# Side-chain choices for a minibinder against a bacterial hydrolase

The target, bacterial gamma-glutamyl-gamma-aminobutyrate hydrolase: MKPVIGITTHLDNSRPQKIYAAVSNSYVQSILMAGGIPVMLPVVEDQDMAAEYLSVIDGLLLSGGEDVCTMVYGENPIKEVEMFCPQRDSFEINLFAAAIEQNMPVLGICRGLQVMNTALGGTLYQDIFTQCKNILGHLPRRLPVDTLYHTISIKEDSILFDIFGKNELRVNSYHHQAAKDVADAFRPTAFSTDNIIEGIEHLSRTFVIGVQWHPEDLTVKHPHFIKLFKALVDAASRD

The starting binder, 79 residues long: LNMQVAAFRYAGPKGLSYIIAINALRPEVSDEEALEYLAEALRREGLELSAVKILIYKKRKNGSGNVVLFFIVFVKPKN

The site includes a target stretch from Met71 to Asn76, a helical face from Ser90 to Gln102, and a patch around Leu120 and Gly121. It mixes nonpolar surface with charged residues, among them Asp48, Glu75, Glu101, Lys180 and Asp184. The binder meets it mainly through its strands.

Nothing here has been assayed: all structures and effects on binding are computed predictions. Each step mutates the incumbent, the best design so far, and is judged against it.

## Step 1: Ala6Gly

Can you tell how binding shifts, if at all, with Ala6Gly?

Prediction: It shifts downward. Ala6, in the binder's first strand, only grazes target Met71, yet the glycine variant cannot be placed reliably on the target. Glycine's flexibility may unsettle the strand. Alanine stays.

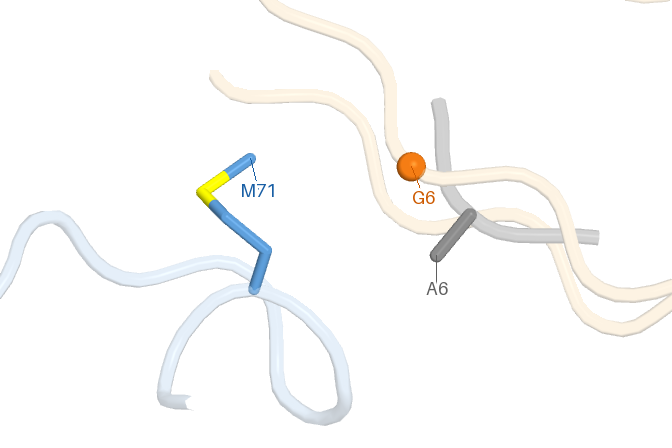
Ala6Gly beside target Met71, with the old side chain in gray, the new in orange and target residues in blue. Only one of the repeated predictions is pictured each time, with dashes for its possible hydrogen bonds; a bond that most other predictions lack is treated as absent in the text.

## Step 2: Gln4Glu

What is your best estimate: does Gln4Glu strengthen, weaken or preserve binding?

Prediction: It weakens binding. Gln4, also in the first strand, rests against target Met71, whereas glutamate leaves the binding arrangement uncertain. A negative charge may be unwelcome here, though there are no dependable contacts to confirm that. Glutamine stays.

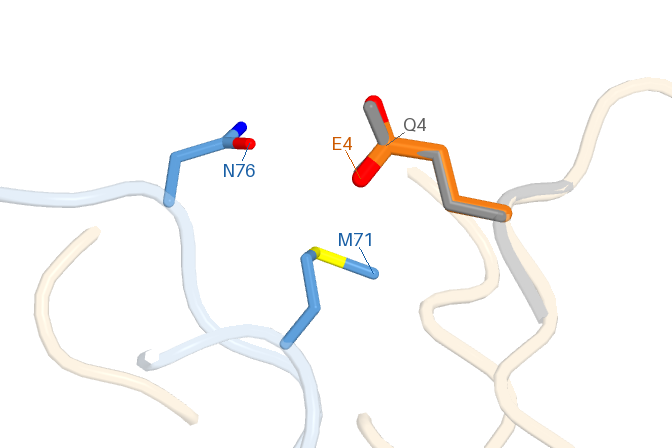
Gln4Glu, superimposed on the earlier design's pose, with target Met71 and Asn76.

## Step 3: Gly63Asp

How does the Gly63Asp variant bind compared with the incumbent?

Prediction: It binds more tightly. The loop glycine has no lasting contact with the target, while aspartate forms a salt bridge to target Lys180. That pairing apparently outweighs both the nearby negative charge of target Glu75 and the loss of contact between binder Phe8 and target Val72. The variant becomes the incumbent.

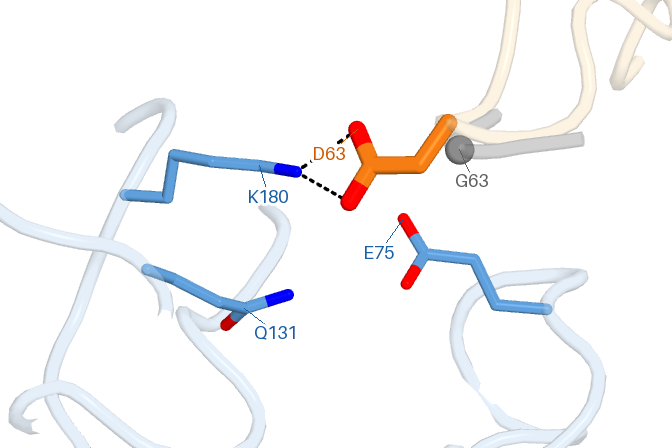
Gly63Asp with target Glu75, Gln131 and Lys180.

## Step 4: Gln4Leu

Does Gln4Leu strengthen binding?

Prediction: No, binding gets weaker. Leucine lies against target Met71 just as glutamine does, so the contacts do not explain the drop. Taken with step 2, it suggests a preference for a neutral, polar side chain. Gln4 is retained.

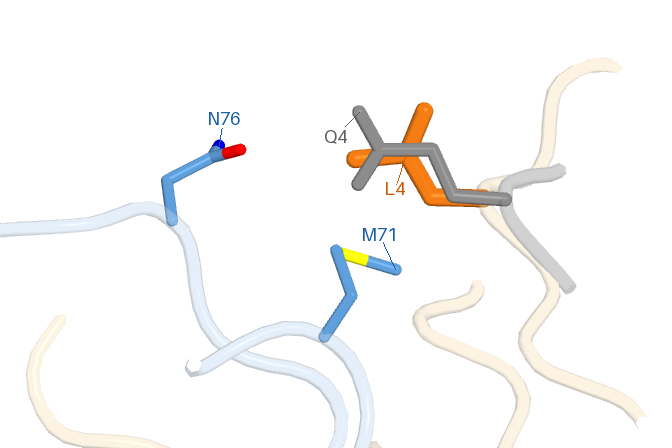
Gln4Leu with target Met71 and Asn76.

## Step 5: Gly12Ser

True or false: Gly12Ser makes this a weaker binder?

Prediction: False; binding barely shifts. In the first strand, serine turns a glancing contact with target Glu101 into packing, but binder Pro13 loses its hold on that same residue. The exchange may simply cancel out, and Gly12 stays.

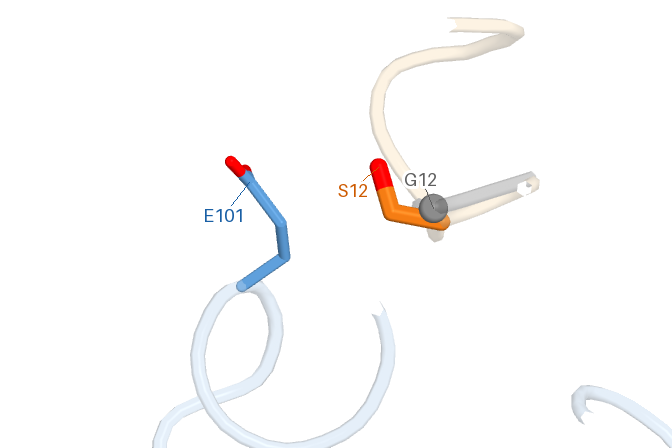
Gly12Ser with target Glu101.

## Step 6: Ala21Val

Is the Ala21Val variant a stronger binder than the incumbent?

Prediction: Yes, far stronger. Alanine in the second strand only brushes target Met71 and Val72, while valine settles against Val72 and Tyr73. Its extra methyl groups probably fill spare room at the interface, and its branched shape suits a strand. Val21 is carried forward alongside Asp63.

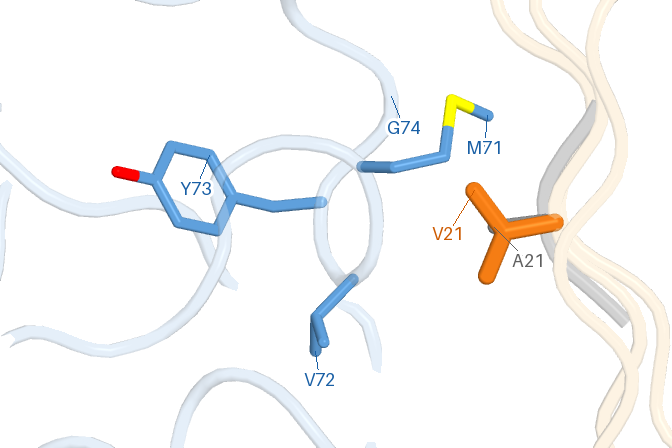
Ala21Val with target Met71, Val72, Tyr73 and Gly74.

## Step 7: Ala11Arg

Which way, if any, does binding shift with Ala11Arg?

Prediction: It shifts upward. This first-strand alanine skims target Ala98, and arginine makes only faint contact with Asp48, Ala51 and Ala98. The contacts offer no clear explanation, although loose attraction to the acidic Asp48 is plausible. Arg11 joins the incumbent.

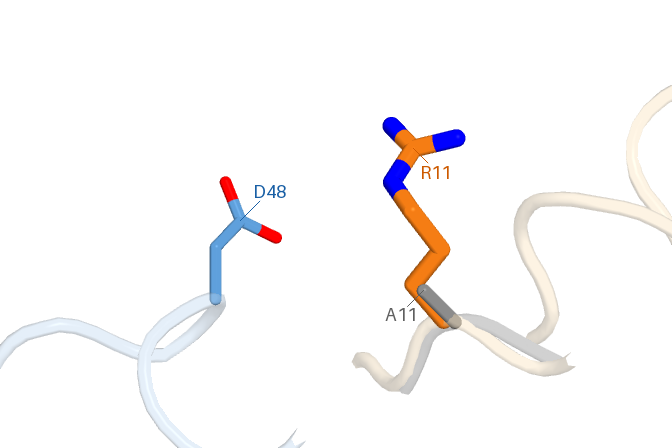
Ala11Arg with target Asp48.

## Step 8: Tyr10Trp

Would you estimate that Tyr10Trp strengthens, weakens or preserves binding?

Prediction: It roughly preserves binding. From the first strand, either ring covers Asn94, Ala97 and Ala98 on the target helix. Tryptophan adds a hydrogen bond to target Glu101, perhaps offset by binder Pro13 parting from target Gln102. Tyrosine remains.

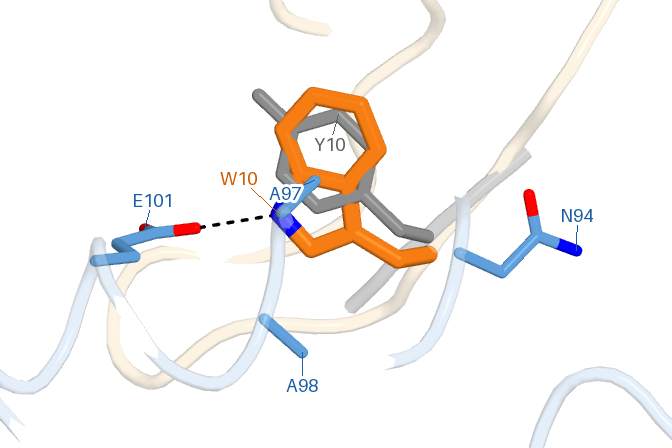
Tyr10Trp with target Asn94, Ala97, Ala98 and Glu101.

## Step 9: Pro13Tyr

How would you describe the binding of Pro13Tyr relative to the incumbent?

Prediction: It binds more weakly. Both loop residues lean on target Glu101 and Gln102, so no lost partner accounts for the result. Proline restricts the backbone and may hold the loop in a useful shape. It is kept.

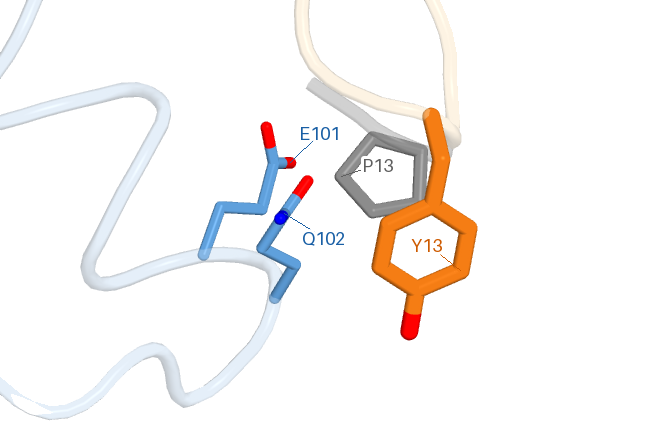
Pro13Tyr with target Glu101 and Gln102.

## Step 10: Tyr10Arg

Does Tyr10Arg tighten the binder's hold on the target?

Prediction: No, binding gets far weaker. Arginine keeps tyrosine's contacts with target Asn94, Ala97 and Ala98, and even adds a salt bridge to Glu101. A flexible, charged chain probably covers the alanines less well than a flat ring, at a cost the salt bridge cannot repay. Tyr10 stays.

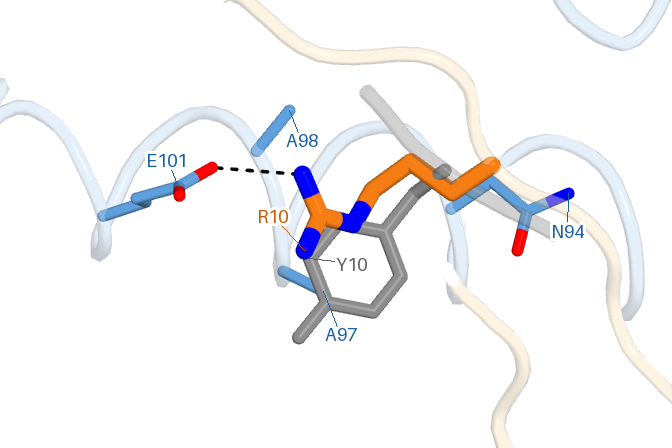
Tyr10Arg with target Asn94, Ala97, Ala98 and Glu101.

## Step 11: Val21Leu

True or false: Val21Leu weakens binding?

Prediction: True, it becomes weaker. Valine meets target Val72 and Tyr73, but leucine keeps only Tyr73. Elsewhere, binder Gln4 loses a hydrogen bond to target Asn76, and binder Phe8 and Asn62 lose their packing on target Val72 and Glu75, respectively, all present in the current incumbent. The longer side chain may nudge the surfaces out of alignment. Valine stays.

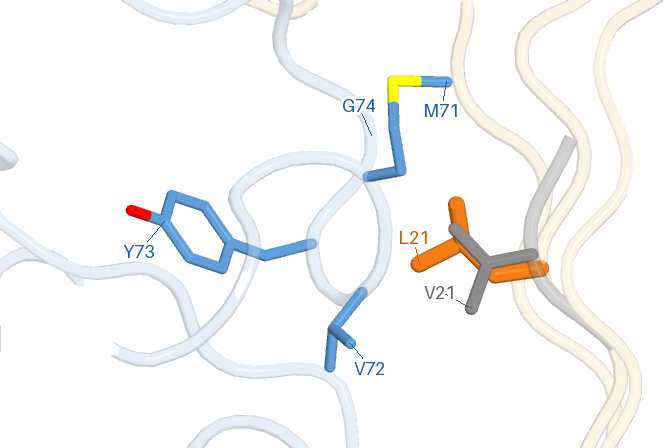
Val21Leu with target Met71, Val72, Tyr73 and Gly74.

## Step 12: Tyr10Leu

Does Tyr10Leu give a stronger binder than the incumbent?

Prediction: No, a far weaker one. Leucine reaches target Asn94 and Ala97 but, unlike tyrosine, misses Ala98. Being hydrophobic seems insufficient without the breadth of a ring. The incumbent is unchanged.

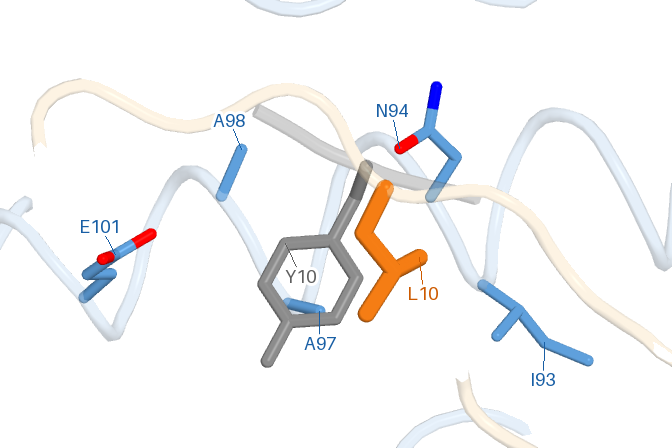
Tyr10Leu with target Ile93, Asn94, Ala97, Ala98 and Glu101.

## Step 13: Arg9Gln

Can you say whether Arg9Gln shifts binding, and how?

Prediction: It hardly shifts. This first-strand position trades a salt bridge with target Asp48 for a hydrogen bond and packing with target Gln47, while its backbone hydrogen bond to target Asn94 survives. One polar interaction appears to stand in for the other. Arg9 is retained.

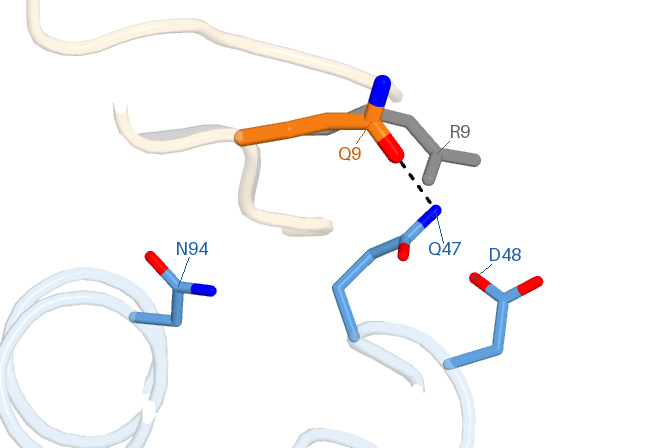
Arg9Gln with target Gln47, Asp48 and Asn94.

## Step 14: Tyr10Met

By your estimate, is binding strengthened, weakened or preserved by Tyr10Met?

Prediction: It is greatly weakened. Like leucine, methionine keeps target Asn94 and Ala97 and gives up Ala98. The backbone hydrogen bond of binder Arg9 also moves from target Asn94 to Gln47, and binder Pro13 leaves target Gln102. Across the residues tried at position 10, an aromatic ring looks like the deciding feature. Tyrosine stays.

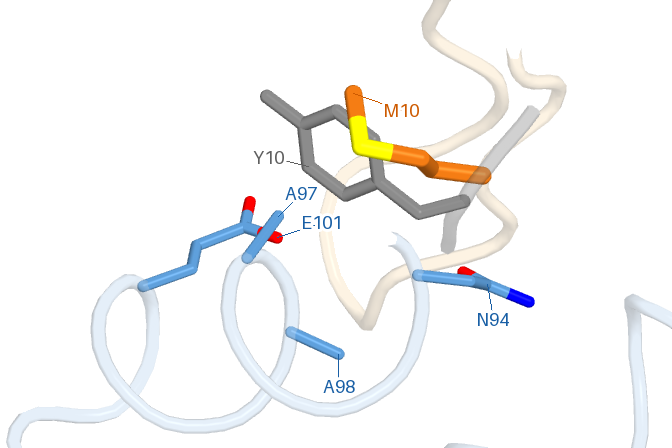
Tyr10Met with target Asn94, Ala97, Ala98 and Glu101.

## Step 15: Arg11Lys

How does binding by Arg11Lys compare with that of the incumbent?

Prediction: It binds about as well. Lysine still brushes target Ala51 and Ala98 but no longer Asp48, and binder Asn62 loses its packing on target Glu75. This suggests that positive charge at position 11 matters more than any direct contact with Asp48. Arginine is kept.

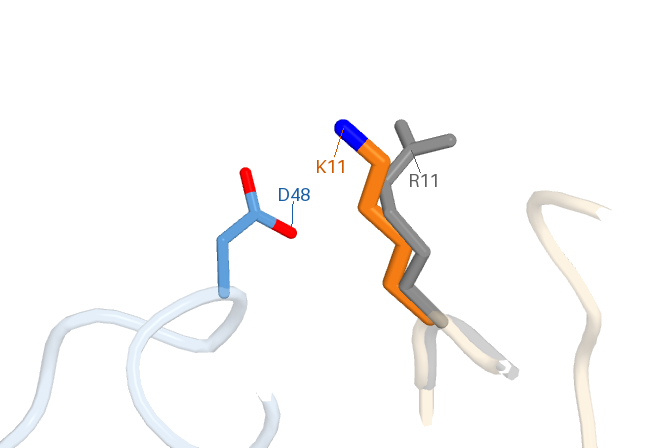
Arg11Lys with target Asp48.

## Step 16: Arg60Lys

Is Arg60Lys a stronger binder than the incumbent?

Prediction: No, about equivalent. Arginine in the third strand hydrogen-bonds to the backbone of target Tyr73 and lies against Thr123. Lysine bonds to the backbone of target Gly121 instead, so either long donor seems able to find a partner. Arg60 stays.

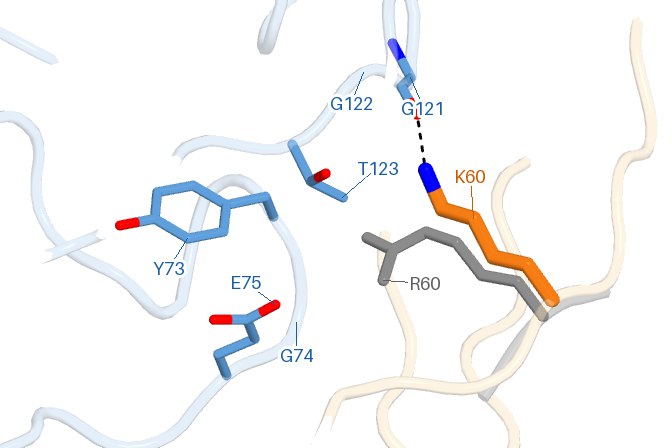
Arg60Lys with target Tyr73, Gly74, Glu75, Gly121, Gly122 and Thr123.

## The resulting design

The best design of the series is Ala11Arg + Ala21Val + Gly63Asp. It is predicted to bind far better than the start, and its interface is modelled with confidence.

Its sequence: LNMQVAAFRYRGPKGLSYIIVINALRPEVSDEEALEYLAEALRREGLELSAVKILIYKKRKNDSGNVVLFFIVFVKPKN

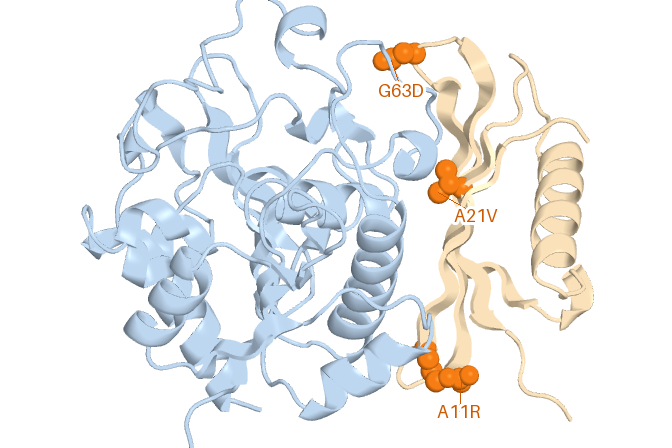
The whole final complex, with the target in pale blue, the binder in pale orange and the side chains that differ from the start as orange spheres.

## What this target wants from a binder

The largest predicted effects fall at binder positions 10 and 21. The predictions favor an aromatic ring at 10, tyrosine or tryptophan, over target Asn94, Ala97 and Ala98. At 21 they favor valine against target Val72 and Tyr73, where alanine seems too small and leucine too long.

They also favor aspartate at binder position 63, facing target Lys180, and a positive side chain at 11, along with the original Gln4, Ala6 and Pro13. Position 9 tolerates arginine or glutamine, 12 glycine or serine, and 60 arginine or lysine. Binder Phe8, Val68 and Phe70 supply further packing, Asn23 and Asn62 bond to the backbone of target Gly74, and binder Lys58 pairs with target Asp184, though none of these is varied here.

The predictions argue most strongly against arginine, leucine or methionine at position 10, even when a salt bridge is gained. They also disfavor glutamate or leucine at 4, glycine at 6 and tyrosine at 13.